Reading a minibinder's interface with a four helix bundle protein

The starting design is a 70-residue minibinder that lies against the helices of its target, a bacterial four helix bundle protein, using its first two helices and the loop between them. Nothing here comes from a binding measurement: structures and outcomes alike are predictions.

Target sequence: MGKFQDLKVWQRAKNLAVYIYRITGKGEFSKDYSLKDQIRKAAVSIPSNIAEGNDLSTNKQAVNYFYIARGSSAEVLTQAIISLEINYIGQDVYDHIENECSAISGMLNRLIGVRSKKITG

Starting design: SDEARIRAEAEALADEIAILSGPEVDENVFRLSRLQRMLRKGEGDVADILRQLREVYERVAAKRAEREAQ

Computed backbone of the complex, before any changes:
Amino acid sequence: MGKFQDLKVWQRAKNLAVYIYRITGKGEFSKDYSLKDQIRKAAVSIPSNIAEGNDLSTNKQAVNYFYIARGSSAEVLTQAIISLEINYIGQDVYDHIENECSAISGMLNRLIGVRSKKITG
Amino acid sequence: SDEARIRAEAEALADEIAILSGPEVDENVFRLSRLQRMLRKGEGDVADILRQLREVYERVAAKRAEREAQ
Repeated sequence: MGKFQDLKVWQRAKNLAVYIYRITGKGEFSKDYSLKDQIRKAAVSIPSNIAEGNDLSTNKQAVNYFYIARGSSAEVLTQAIISLEINYIGQDVYDHIENECSAISGMLNRLIGVRSKKITG
Repeated sequence: SDEARIRAEAEALADEIAILSGPEVDENVFRLSRLQRMLRKGEGDVADILRQLREVYERVAAKRAEREAQ
């Protein structure tokens, strides 16, 4: 089992979290401490739970961590939708976040599928 | 089919560009995101999307090389 840093899903989730920090540190978004904190926490949770599930867990535990990561991806998307509708971010930024959340969730679904087949009784 | 093969190539290239670009998001990455959405939704001509992804790849690779040089 390789290091979690070699996983493409982890790399994309980490890049997304960094991007979320950068965009929420600017403009009107930076002044809304509540939403900024929520989306940053959700974004960091994605790669954190991927790493935990990949390197430190049995197949059953890995699946649980990957489900948590997928849930956090949905949280980020929800908060990005809100951010777009209150004009904290533009359409370009939203489209990028949406695309990354979709890609990450798809990759997690594949990992969940593979690991779930290895769980016995 | 040729369409299925081209789609698979486009999807693989798009994923590679996303990793290559890193956390920095610029107009090239916004274009990538739009093209990936088109692939995901089955919109547009897949051969044209692949052509555009190759353009995006070259621009992202060039920008990365510039950043690493200075």

In the binder's first helix, D15 forms a salt bridge with target R12, and I19 rests against the same arginine. In the loop, P23 touches target N15 and V18, E24 pairs with target R22, and V25 meets target Y19 and H96. The second helix lays F30, S33, Q36, R37 and R40 along the target from D92 to S102.

Every mutation is in the binder. Each variant is built from, and compared with, the best design so far, called the incumbent.

Can you make I19H/V25L without losing binding?

Result: No, binding is predicted to drop. H19 trades contact with target R12 for a hydrogen bond to target Q11. L25 keeps target Y19 but leaves H96, as does the binder's F30. The binder's P23 gains a backbone hydrogen bond to target R22, but the new polar contacts may not repay the lost packing.

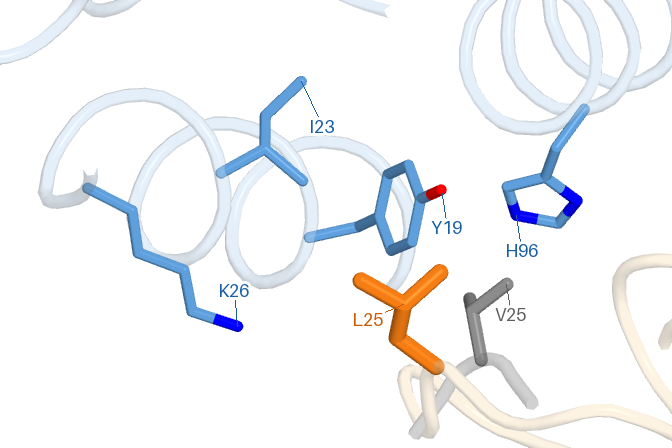
V25L near target Y19, I23, K26 and H96, with the old side chain gray, the new one orange and target residues blue. These views use one predicted model apiece and draw its polar contacts as dashes; some don't hold up in repeat predictions, and the text doesn't count them.

How is binding affected by G22H/Q36K?

Result: Very negatively, with no dependable docking predicted. The loop's G22 only grazed target N15, while Q36 hydrogen-bonded to target N99. Histidine may disfavor a turn that glycine permits, and lysine may be repelled by nearby target R12.

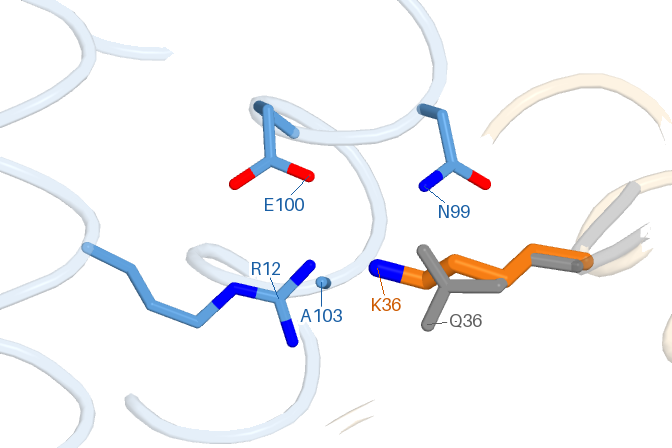
Q36K laid onto the earlier design's pose, near target R12, N99, E100 and A103.

Is V25I/Q36E a stronger binder than the incumbent, or a weaker one?

Result: A stronger one, by prediction. E36 keeps the hydrogen bond to target N99 and adds a salt bridge to R12, which plausibly outweighs the like charge of nearby target E100. I25 holds target Y19 and lets go of H96, as leucine did, so that loss is tolerable. The binder's I19 moves from target R12 to K8, and its P23 gains contact with target Y19 and a backbone hydrogen bond to R22. Both mutations are carried forward.

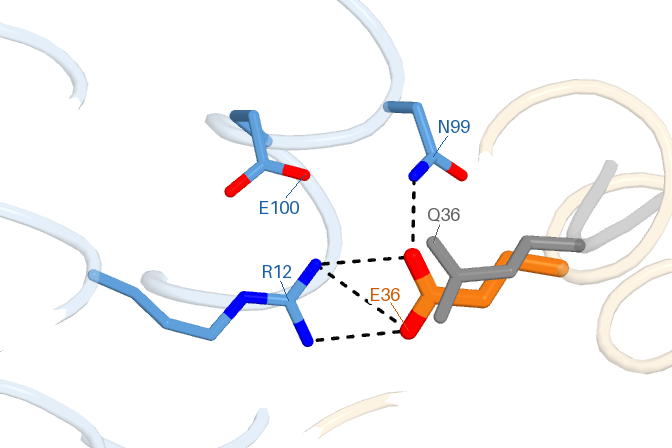
Q36E with target R12, N99 and E100.

Does P23Q/M38Q strengthen or weaken the complex?

Result: It is predicted to strengthen it. Q23 retains proline's contacts with target N15 and V18 and the backbone bond to R22, but no longer touches Y19. Position 38, in the second helix, has no lasting target contact before or after. The backbones of binder A18 and I19 now hydrogen-bond to target N15, and binder D15 touches target K8, so removing the rigid proline may let the first helix settle. This variant becomes the incumbent.

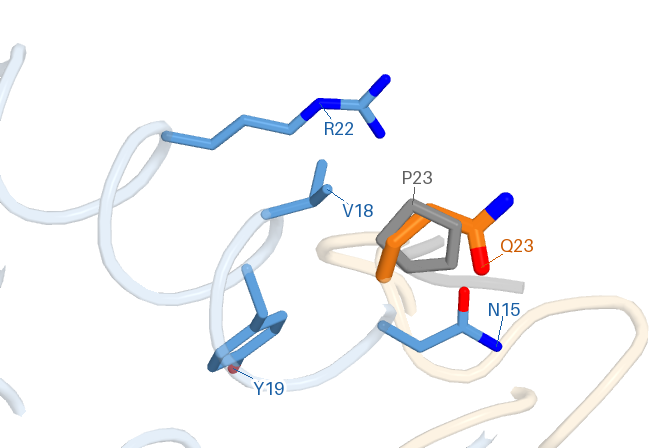
P23Q with target N15, V18, Y19 and R22.

How would you characterise the effect of A18L/R37N?

Result: Highly unfavorable in the prediction, which cannot place the binder reliably. A18 sat against target R12, and R37 bound target E98 and the backbone of D95. Asparagine is too short and neutral to replace that salt bridge, though the pair leaves the leucine's part unknown.

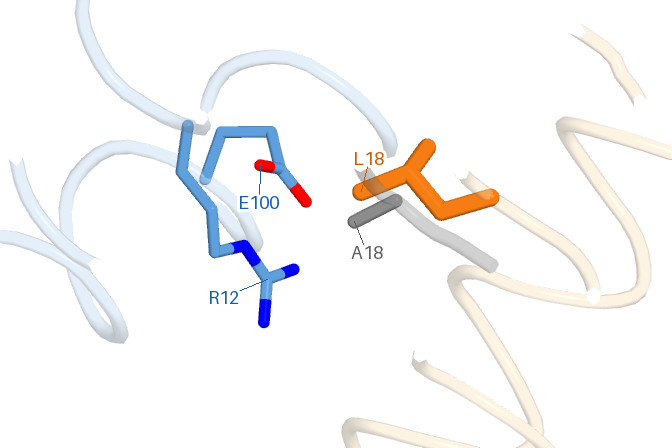
A18L near target R12 and E100.

Where does D15E/I19M belong: stronger binder, weaker binder or no change?

Result: Weaker binder, by a wide predicted margin and without a trustworthy pose. D15 paired with target R12, and I19 lay against target K8 and Q11. Charge and hydrophobicity are preserved, so side-chain length or branching may matter here.

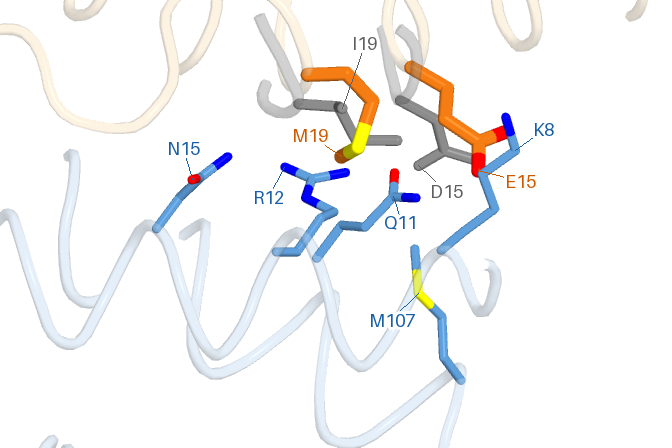
I19M and D15E near target K8, Q11, R12, N15 and M107.

Is I19N/Q23V safe to try without giving up binding?

Result: No, binding is expected to fall sharply, and the docking becomes uncertain. Asparagine offers less nonpolar surface than I19 presented to target K8 and Q11. Branched valine may also strain the loop where Q23 met target N15, V18 and R22.

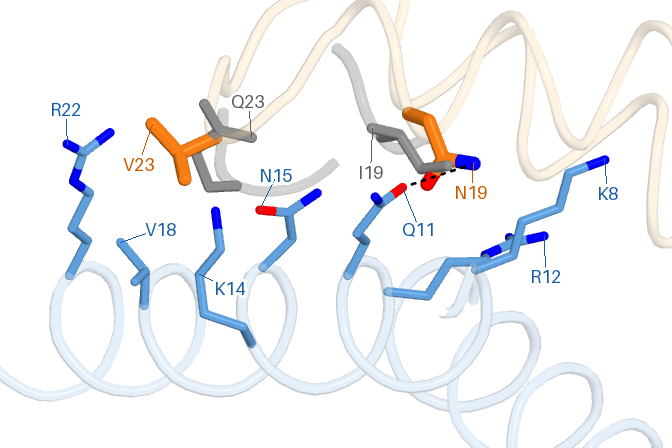
Q23V and I19N near target K8, Q11, R12, K14, N15, V18 and R22.

What does A18G/S33R do to binding?

Result: The predicted effect is strongly negative, with no settled placement. Glycine removes the methyl group that touched target R12 and tends to loosen a helix. S33 hydrogen-bonded to target H96 and fitted against N99, where arginine may be too large.

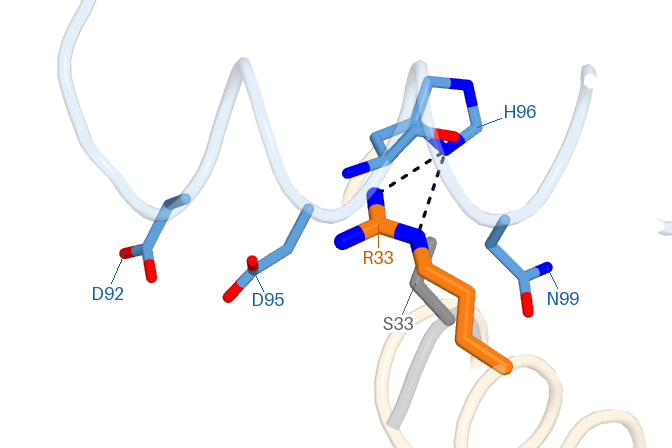
S33R near target D92, D95, H96 and N99.

Which describes A18P/I25V better, a stronger binder or a weaker one?

Result: A far weaker one in the model, which finds no convincing arrangement. Valine shortens the side chain that now touches target Y19, R22 and I23, but the starting design docked with it. Proline is the likelier problem, since it can distort the helix where its backbone bonds to target N15.

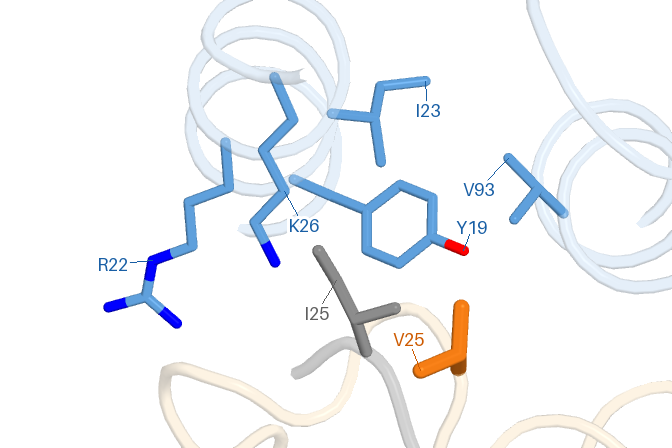
I25V laid onto the earlier design's pose, near target Y19, R22, I23, K26 and V93.

Is the complex strengthened or weakened by V29F/F30L?

Result: Greatly weakened, the prediction says, and the pose is in doubt. In the second helix, V29 leaned on target H96 while F30 covered target D92 and V93. Moving the aromatic ring back one position could crowd the first site and underfill the second.

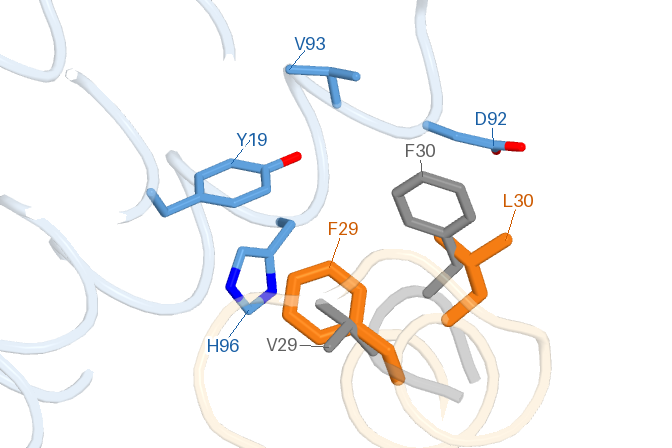
F30L and V29F near target Y19, D92, V93 and H96.

How would you describe the effect of E24K/S33R?

Result: Very unfavorable, with no reliable complex predicted. Lysine puts a positive charge where E24 paired with target R22, and arginine again replaces the small serine beside target H96. Both S33R variants fare badly, but neither tests it alone.

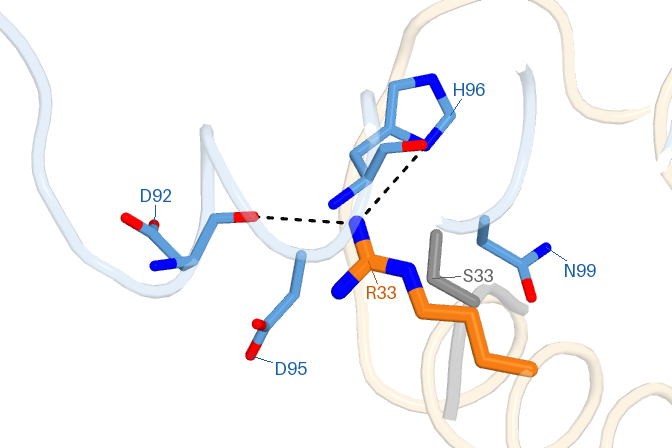
S33R near target D92, D95, H96 and N99.

Does V29S/E36Q sort as stronger, weaker or unchanged?

Result: Much weaker by prediction, with its position on the target unresolved. Serine shrinks the nonpolar contact with target H96, and glutamine gives up the salt bridge to target R12. The starting design docked with Q36, so the lost charge is probably not the whole explanation.

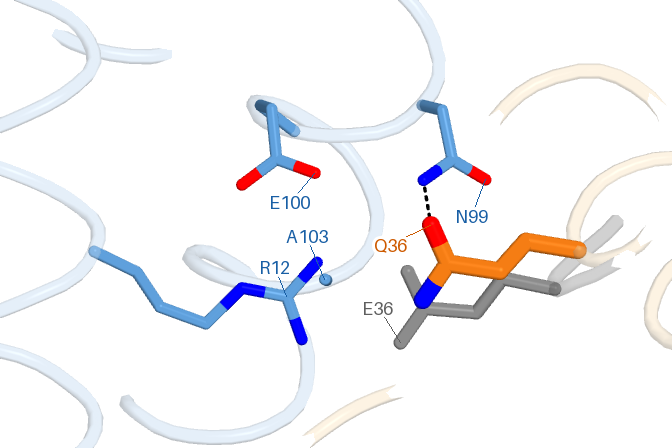
E36Q near target R12, N99, E100 and A103.

Could you introduce I19A/R37Y and keep binding intact?

Result: No, a steep loss is predicted, and no docking is credible. Alanine removes most of the side chain that met target K8 and Q11. Tyrosine is long but lacks the charge that R37 offered target E98.

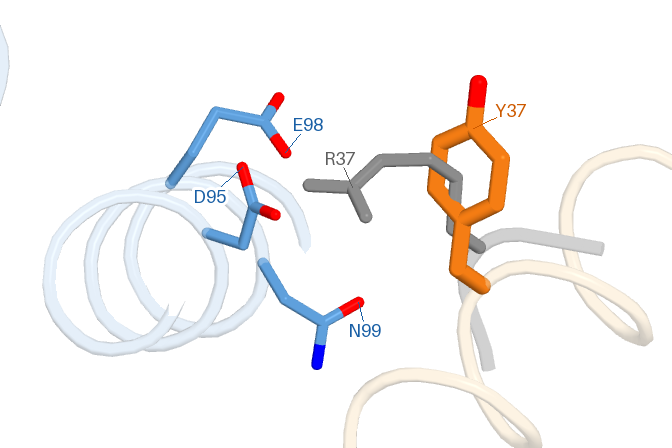
R37Y near target D95, E98 and N99.

How does binding respond to A18L/L32A?

Result: Positively, according to the prediction. L18 keeps alanine's contact with target R12 and its backbone bond to N15. Position 32, in the second helix, makes no persistent target contact either way. Binder D15 now forms a salt bridge with target K8, and binder I19 regains target R12. The smaller A32 may make room for the leucine, or R37N may have been the trouble in the earlier A18L variant. Both mutations join the incumbent.

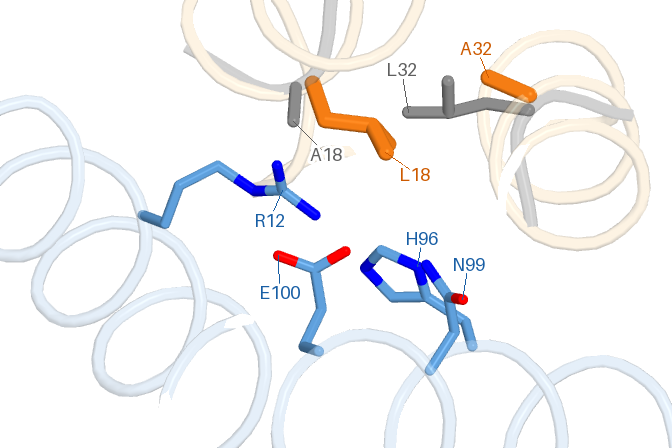
A18L and L32A near target R12, H96, N99 and E100.

Would you call V29Y/F30Q a stronger or a weaker binder?

Result: A much weaker one, as modelled. Y29 still touches target H96 and adds a hydrogen bond to it, but Q30 abandons target D92 and V93. The binder shifts, and its loop loses G22's backbone bond to target H96, E24's salt bridge to R22 and I25's contact with I23. The new hydrogen bond seems poor compensation for the disturbed fit.

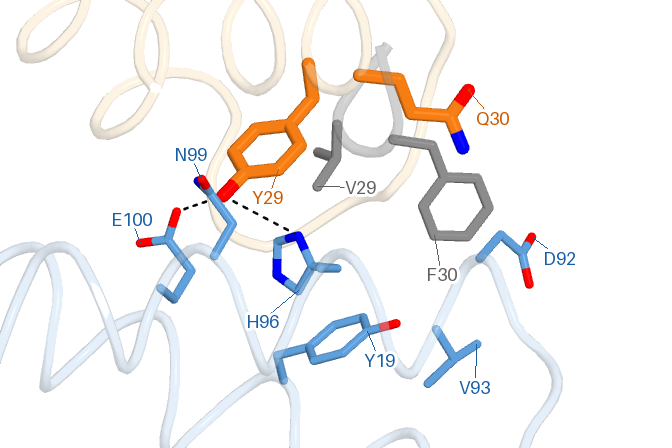
V29Y and F30Q near target Y19, D92, V93, H96, N99 and E100.

Does E36N/R40S tighten or loosen the complex?

Result: It is predicted to loosen it severely, leaving no well-defined pose. In the second helix, E36 and R40 both hydrogen-bonded to target N99, and E36 also paired with target R12. The shorter, neutral replacements probably cannot sustain this network.

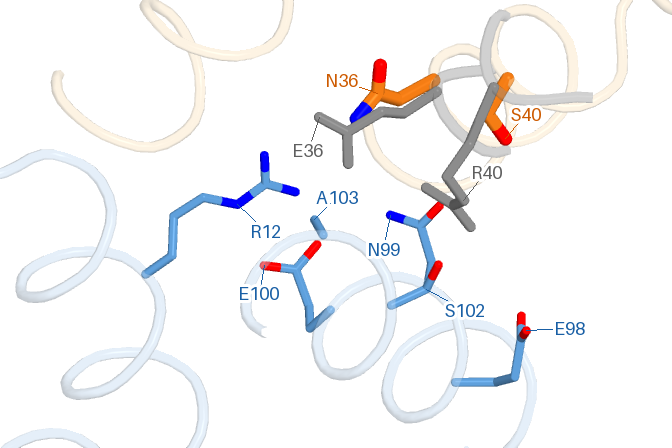
E36N and R40S near target R12, E98, N99, E100, S102 and A103.

How would you judge the effect of R37N/R40Q?

Result: Strongly unfavorable in the model, with the docking unresolved. R37 paired with target E98, and R40 bonded to target N99. Amides can hydrogen-bond, but these mutations remove positive charge beside an acidic patch, which may explain why every variant lacking R37 suffers.

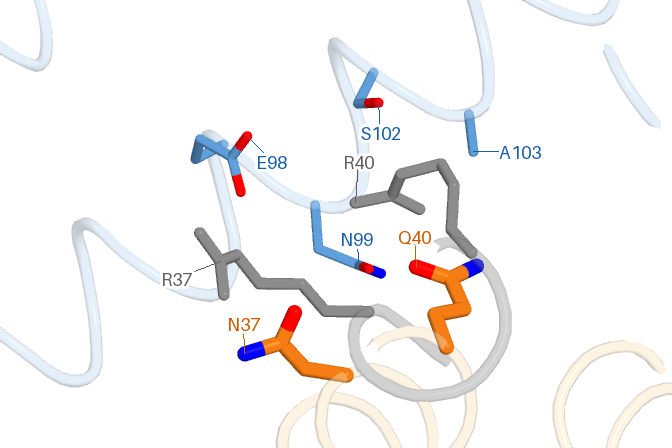
R40Q and R37N near target E98, N99, S102 and A103.

Which bin takes Q23M/S33A: stronger, weaker or no change?

Result: Weaker, with a large predicted loss. M23 keeps target V18 and the backbone bond to R22 but leaves N15. A33 still touches target N99 but loses H96, having no hydroxyl to bond with it. Also gone are binder D15's salt bridge to target K8 and the backbone bonds from binder I19 to target N15 and binder G22 to target H96. These polar side chains may help align the whole interface.

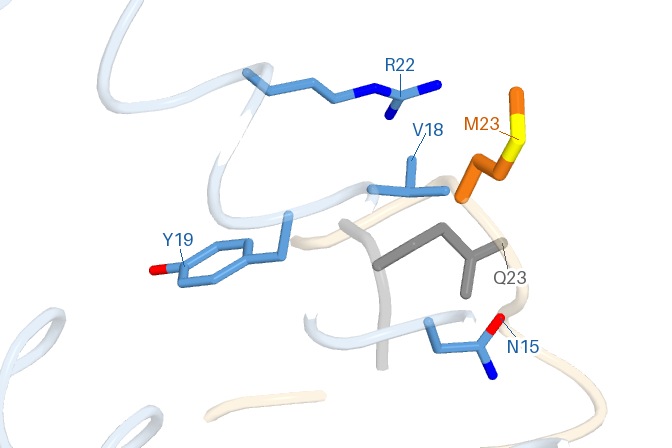
Q23M with target N15, V18, Y19 and R22.

The best design overall carries A18L/P23Q/V25I/L32A/Q36E/M38Q. It is predicted to bind far better than the start, with a confidently modelled interface.

Final design: SDEARIRAEAEALADEILILSGQEIDENVFRASRLERQLRKGEGDVADILRQLREVYERVAAKRAEREAQ

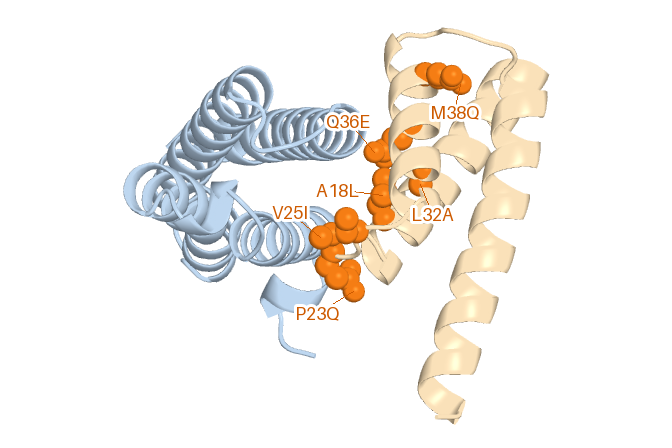
The final complex, with the target pale blue, the binder pale orange and side chains that differ from the start as orange spheres.

What does this target want from a binder? Because mutations came in pairs, each preference is an inference. The predictions favor complementary charges: binder D15 toward target K8 and R12, E36 toward R12, E24 toward R22, and arginines at 34 and 37 toward D92 and E98. They favor nonpolar side chains between these anchors: binder L18 (alongside A32) and I19 against target K8, Q11 and R12, I25 against Y19, R22 and I23, V29 against H96, and F30 over D92 and V93.

The predictions also favor glycine at binder position 22 and glutamine at 23, whose backbones bond to target H96 and R22, a small hydroxyl at 33 for H96, and an arginine at 40 that reaches N99. They argue against positive charge facing the target's arginines, glycine or proline at binder position 18, bulky residues at 29 or 33, and replacing I19, F30 or R37.